# Side-chain swaps in a nanobody against a helix-turn-helix protein

The starting design was a 125-residue nanobody (VHH), modelled with its CDR3 loop lying along a strand of the target, a helix-turn-helix DNA binding domain protein. Binding was never measured, and all structures and outcomes described here were computed predictions.

Target sequence: MTTDDIAIAVEIPEVYDGVSAYLLKDGTWRNRWHNTDFDRRYGLTQDWIDQNGDTFRETNRDLLDGGEHG

Starting binder sequence: QVQLQESGGGLVQAGGSLRLSCTTSGFTFLPNIESWFRQAPGEEREFVGEIYGANGVTRYADSVKGRFTISRDNAKNTFYLQMNSLKTEDTAVYYCARGVRVIIGGNRTTRYGPWGQGTQVTVSS

This is the structural model for those sequences.
């Protein structure tokens, strides 16, 4: 993943004071944190993505590759 | 998924008070930005204020500072705009929205949405 792949970097304040998730231009989500034992930042971020990710992608589709001409 | 519904608008005398409510439906796991905007006839929609993060940091437009207060009740999936010392200039349709703090093209900003349908507040002299 490079900076050019990122459409939107997302802050989730309960997780971290800074970016925790990325919505890529191809519409896929990337969790900033690694899925390691007891890393609550990964789990909280993944929970946010699982619950909000589809709605957020839909709302911001104009910024994704599929929305380039729109 | 997430839907917002404003309530509490109406007619109030200048100097009076009114509390607006915004009830969210649909599931949200983590705190987001909860915000209020307003639109007077013939004007663009303007930011009123918002509440951000688990610690509930607020910010307000200069025109309402000291008179308006945002709060939330997560148990009721509701956030509020308490409006005191109302002026005729506060007459507008008030909209609630949720937002997410993001970085787009290196710029830190807020993406607002979904939005409520609006509630009318009319302040008479």
């Amino acid at each position: 993943m490079t900076t050019d792949d990122i459409a939107i970097a997302v802050e989730i304040p309960e997780v971290y004071d800074g970016v925790s998730a990325y919505l890529l231009k191809d519409g896929t989500w990337r969790n900033r944190w690694h899925n390691t034992d007891f890393d609550r930042r990964y789990g909280l971020t993944q929970d946010w993505i699982d619950q909000n990710g589809d709605t957020f992608r839909e709302t911001n589709r104009d910024l994704l590759d599929g929305g380039e001409h729109g | 998924q997430v839907q917002l519904q404003e309530s509490g608008g109406g007619l109030v005398q200048a100097g009076g008070s009114l509390r607006l409510s915004c009830t969210t439906s649909g599931f949200t796991f983590l705190p987001n930005i909860e915000s209020w905007f307003r639109q007077a006839p013939g004007e663009e929609r303007e930011f009123v204020g918002e509440i951000y993060g688990a610690n509930g940091v607020t910010r307000y437009a200069d025109s309402v500072k000291g008179r308006f207060t945002i709060s939330r009740d997560n148990a009721k999936n509701t956030f509020y705009l308490q409006m005191n010392s109302l002026k005729t200039e506060d007459t507008a349709v008030y909209y609630c929205a949720r937002g997410v703090r993001v970085i787009i093209g290196g710029n830190r900003t807020t993406r607002y949405g979904p939005w409520g349908q609006g509630t009318q507040v009319t302040v008479s002299s």

Residues are numbered sequentially along each chain, without an antibody numbering scheme. In CDR3, binder R101 and I103 paired backbone to backbone with target E11 and A9, while V100, V102 and I104 covered a hydrophobic patch of target I8, V10, W48 and F56. Binder R108 and R111 formed salt bridges with target E11 and D62. CDR1 rested on the target's I12–E14 loop and the helix bearing D47 and Q51, and Y52 in CDR2 met target P13.

## The loop and helix contacts

The first design swapped A to R at position 54 in CDR2, where alanine grazed target E14. Introducing arginine decreased the predicted affinity. It too only brushed E14, forming no salt bridge, and binder F29 lost contact with target D47. The local contacts offered no clear explanation. The starting design remained the template, the best design so far and the base for each new swap.

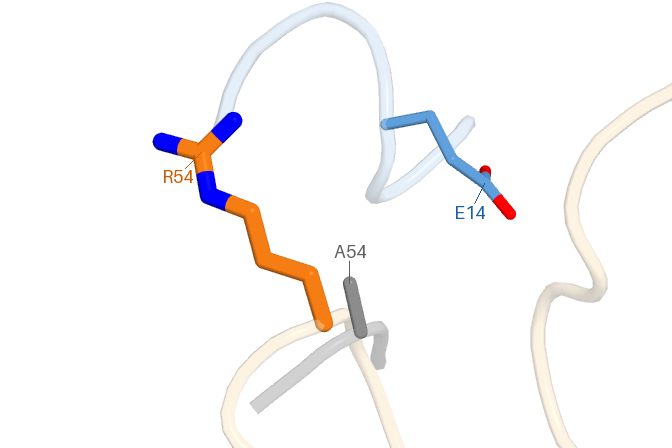
A to R at position 54 near target E14, with the old side chain gray, the new one orange and the target's residues blue. In every panel, a dashed line is a polar contact in that particular model; the text counts only contacts that most of the models share.

R to H at position 111 replaced the arginine that hydrogen-bonded to target N60 and paired with D62. Engineered into the template, this swap greatly loosened modelled binding, and the binder could not be placed reliably. Histidine, shorter and mostly uncharged, probably could not maintain both interactions.

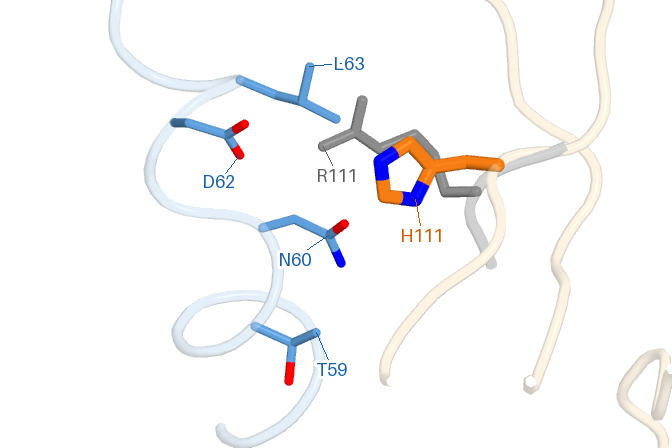
R to H at position 111, with target T59, N60, D62 and L63.

F to H at position 29 altered a CDR1 ring that lay against target D47 and Q51. Following the swap, predicted binding was essentially unchanged. Histidine made no persistent target contact, suggesting that the phenylalanine's packing contributed little. The template kept F29.

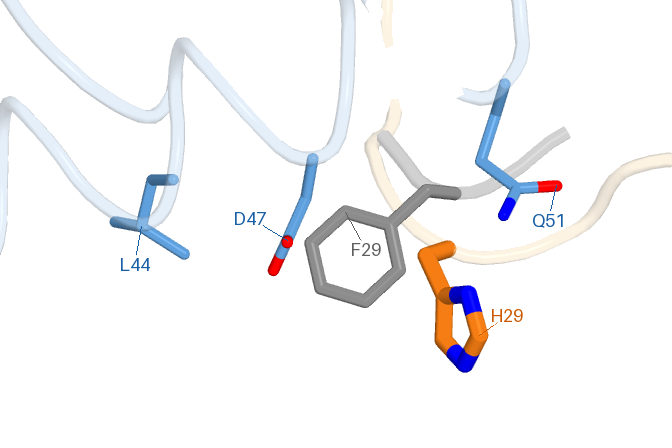
F to H at position 29, with target L44, D47 and Q51.

## CDR3 along the target strand

V to I at position 102 added one carbon to a side chain nestled among target I8, V10 and F56. The computed effect was a large drop in affinity, with no dependable pose. Since both residues are hydrophobic and β-branched, lack of room was the likely cause.

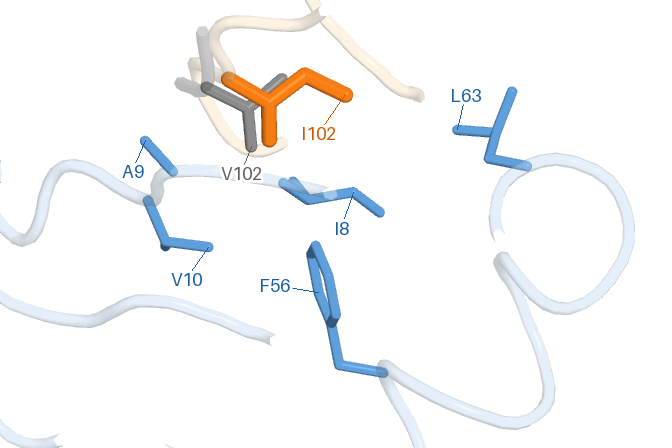
V to I at position 102, with target I8, V10 and F56.

V to Y at position 102 put an aromatic ring at the same hydrophobic site. This was predicted to be highly unfavorable for binding, and the arrangement of the complex was uncertain. A space too tight for isoleucine would plausibly exclude tyrosine as well.

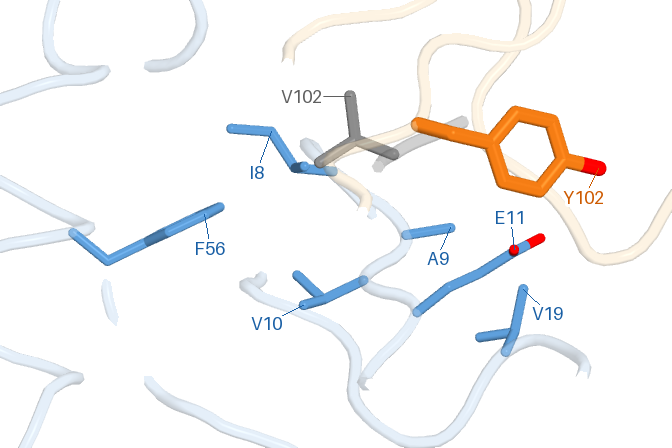
V to Y at position 102, with target I8, V10, V19 and F56.

I to Y at position 103 changed a residue whose backbone hydrogen-bonded to that of target A9. The modelling gave reason to expect weaker binding, though it yielded no trustworthy pose. Tyrosine can make the same backbone bond, so the cost may have come from its bulk or from losing a β-branched residue suited to strand pairing.

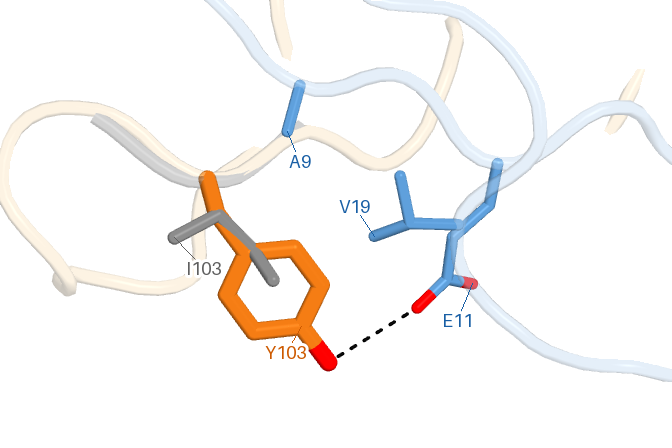
I to Y at position 103, with target A9, E11 and V19.

R to D at position 101 reversed the charge of a residue that lay against target E11 and bonded to its backbone. Introducing aspartate sharply decreased predicted affinity and left the binder's placement unresolved. Repulsion from E11, on an already acidic target, probably disrupted the strand pairing.

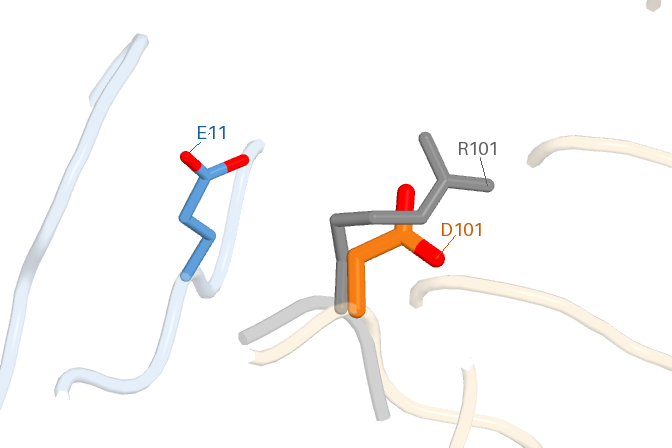
R to D at position 101, with target E11.

R to K at position 108 exchanged one cation for another at the salt bridge with target E11. In the template, lysine loosened computed binding severely, and no reliable pose emerged. Charge alone was apparently insufficient, perhaps because arginine reaches farther and can engage both carboxylate oxygens. The starting design was still the template.

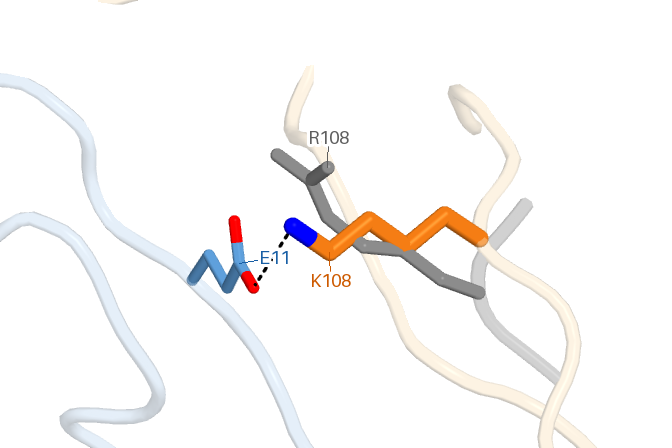
R to K at position 108, with target E11.

## CDR1 beside the target loop

L to Y at position 30 replaced a leucine that touched target I12 and E14. Following this swap, the complex showed improved binding in the prediction, and the design became the template. Tyrosine contacted target E14 and reached L44, although binder Y52 lost its contact with target P13. The longer aromatic side chain probably helped by spanning the gap between loop and helix.

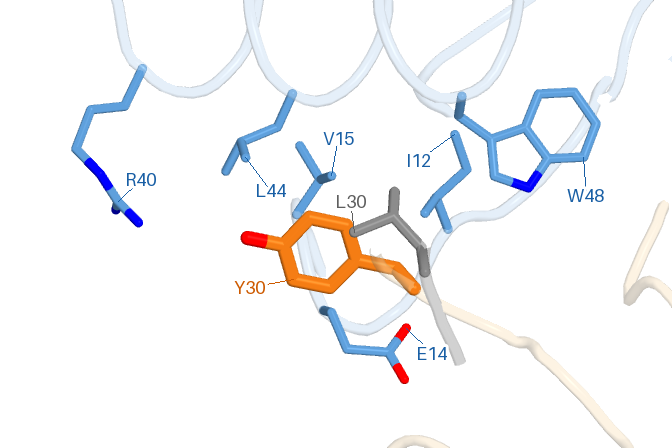
L to Y at position 30, with target I12, E14, L44 and W48.

## The hydrophobic patch and target E11

V to L at position 100 lengthened a side chain resting on target W48 and F56. The predicted result was lower affinity. Leucine kept both contacts, but binder V102 lost touch with F56, suggesting that the added bulk displaced its neighbor. V100 was retained.

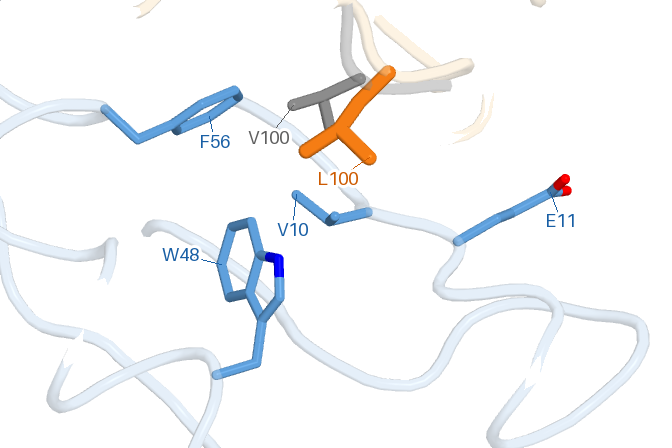
V to L at position 100, with target V10, W48 and F56.

R to N at position 108 substituted a short, neutral amide for the salt-bridge partner of target E11. The swap was computed to be strongly unfavorable, with no well-defined complex. Together with the lysine result, this suggested a need for arginine's particular reach and charged head group.

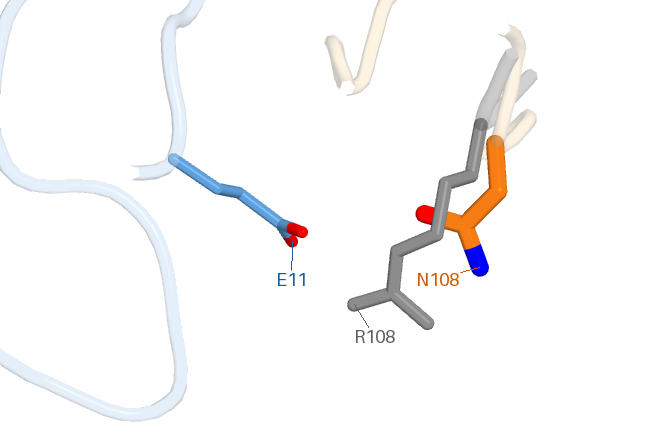
R to N at position 108 near target E11, with the variant laid onto the earlier design's pose.

V to M at position 102 placed a flexible, unbranched chain where valine met target I8, V10 and F56. There was reason to expect much weaker binding, and the binder's position was again in doubt. All three replacements tried here were larger than valine, consistent with a size limit that flexibility could not overcome.

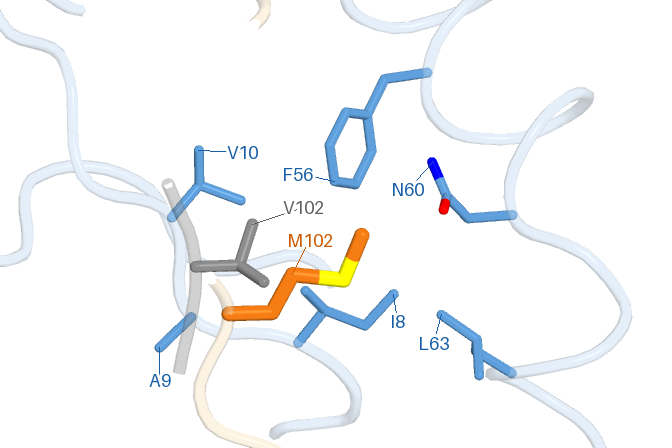
V to M at position 102, with target I8, V10, F56 and L63.

## CDR1 and CDR2 around target E14

A to H at position 54 changed an alanine whose backbone, in the Y30 template, hydrogen-bonded to target E14. Introducing histidine increased predicted affinity, and the swap was carried forward. Its ring lay against target P13, probably supplying packing that alanine was too small to provide and that arginine had not made.

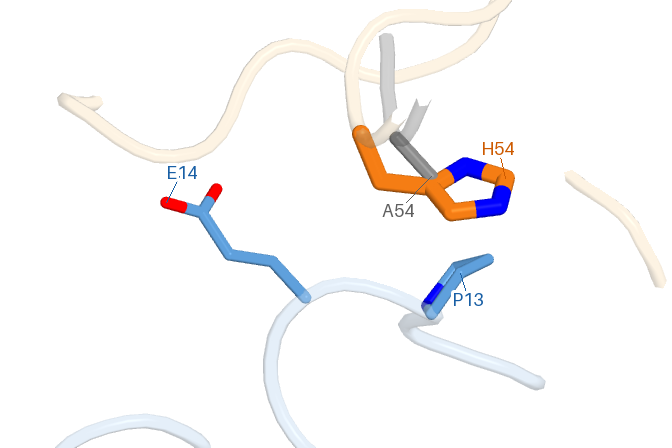
A to H at position 54, with target P13 and E14.

P to G at position 31 removed a proline that only skimmed target E14. Engineered into the template, glycine tightened modelled binding and was kept alongside Y30 and H54. Its backbone hydrogen-bonded to target E14 and W48. Binder N32 also gained a hydrogen bond to target N52, and framework residue V2 met target T55. Glycine has the backbone NH that proline lacks and far more flexibility, which likely let CDR1 settle closer.

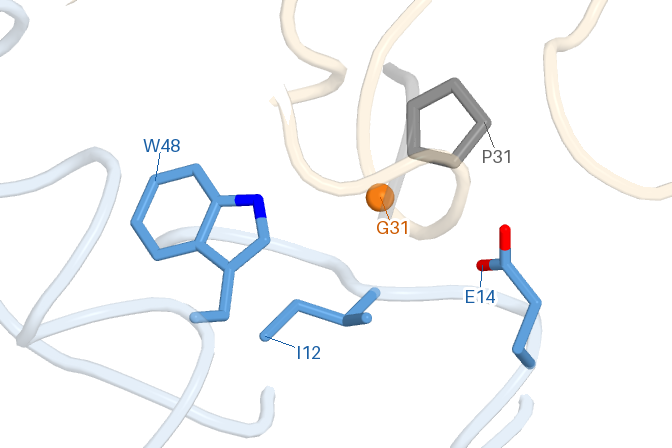
P to G at position 31 near target I12, E14 and W48, with the old binder laid onto the new pose.

## The rim of the interface

F to L at position 27 replaced a ring in marginal contact with target Q51 and N52. Following the swap, the modelled complex showed impaired binding. The pose shifted, bringing leucine against target D47 and binder F29 against target V10, T45 and W48. Meanwhile, binder V2 lost target T55 and binder Y30 lost target E14. F27, which was retained, may have supported the shape of CDR1.

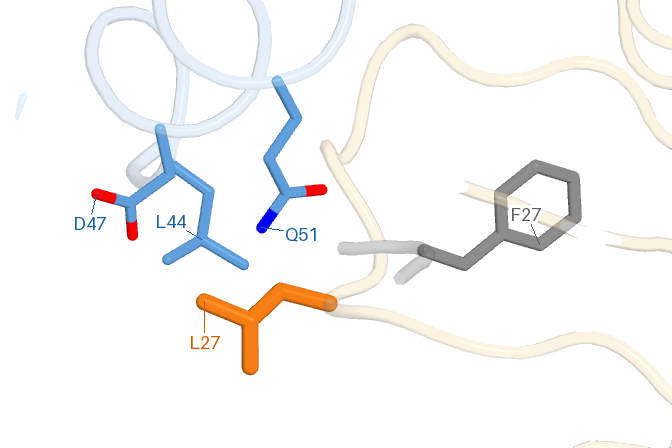
F to L at position 27 near target L44, D47 and Q51, with the old binder laid onto the new pose.

G to R at position 113 added a long, charged side chain where glycine had scarcely reached target T59. It was predicted to be unfavorable for binding and was not kept. The arginine lay against T59, binder R98 hydrogen-bonded to the same residue, and binder R111 met target L63. However, binder V2 lost its hydrogen bond to target T55, and binder P114 and V102 lost their packing against target T55 and F56, respectively. These losses apparently outweighed the gains.

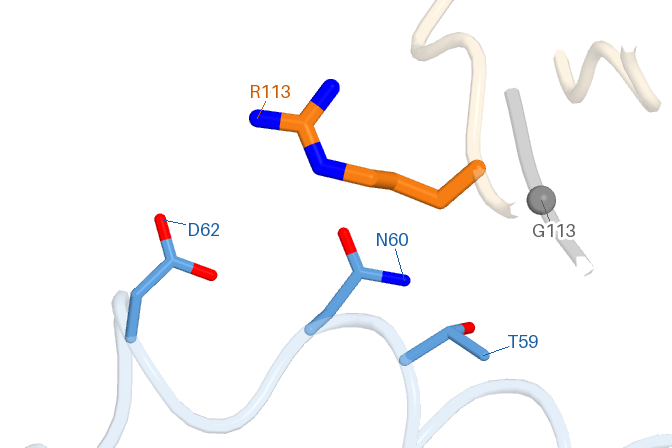
G to R at position 113, with target T59, N60 and D62.

H to R at position 54 replaced the histidine that now touched both target P13 and E14. This kept computed affinity about the same, and H54 stayed. Arginine lay along E14 and hydrogen-bonded to its backbone, perhaps offsetting the lost P13 contact. Because arginine had hardly engaged E14 in the starting design, its value probably depended on the intervening CDR1 swaps.

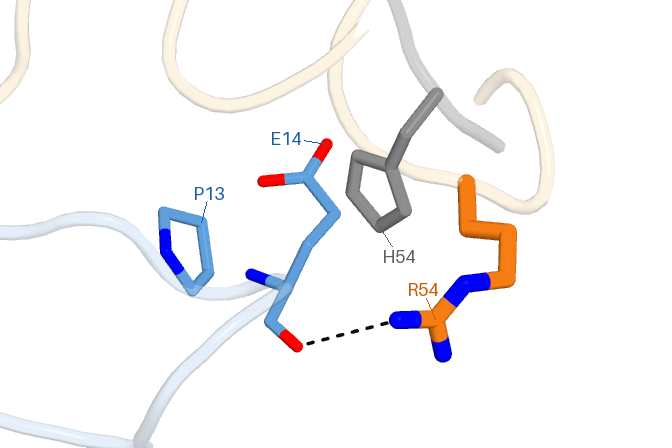
H to R at position 54, with target P13 and E14.

## The interface as a whole

The best design combined L to Y at position 30, P to G at position 31 and A to H at position 54. It was predicted to bind far better than the starting design, with a confidently modelled interface.

Final binder sequence: QVQLQESGGGLVQAGGSLRLSCTTSGFTFYGNIESWFRQAPGEEREFVGEIYGHNGVTRYADSVKGRFTISRDNAKNTFYLQMNSLKTEDTAVYYCARGVRVIIGGNRTTRYGPWGQGTQVTVSS

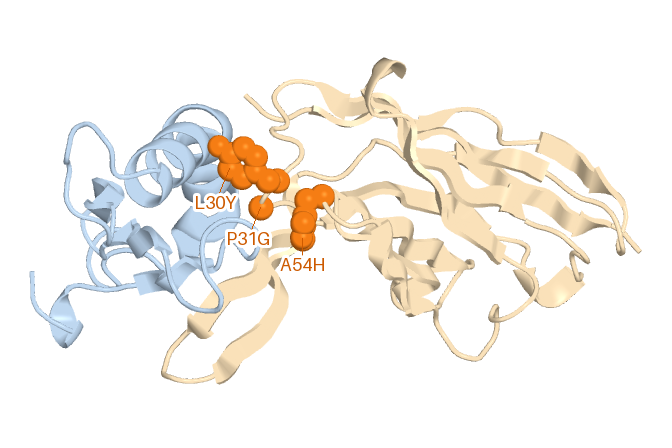
The final complex, with the target pale blue, the binder pale orange and the side chains that differ from the start as orange spheres.

The predictions favored keeping CDR3 paired with the target strand through R101 and I103, with compact valines at positions 100 and 102 over the hydrophobic patch and I104 against target I8. They also favored arginines at positions 108 and 111, facing target E11 and D62. They disfavored larger residues at binder positions 100, 102, 103 and 113, a negative charge at 101, leucine in place of F27, and even lysine at 108.

The predicted gains lay around the target's I12–E14 loop. Tyrosine suited binder position 30, where it finally contacted target I12, E14, L44 and W48 and hydrogen-bonded to the L44 backbone. Position 31 favored a flexible backbone free to form hydrogen bonds. Position 54 favored a side chain that engaged the loop, either histidine or, with Y30 and G31 in place, arginine.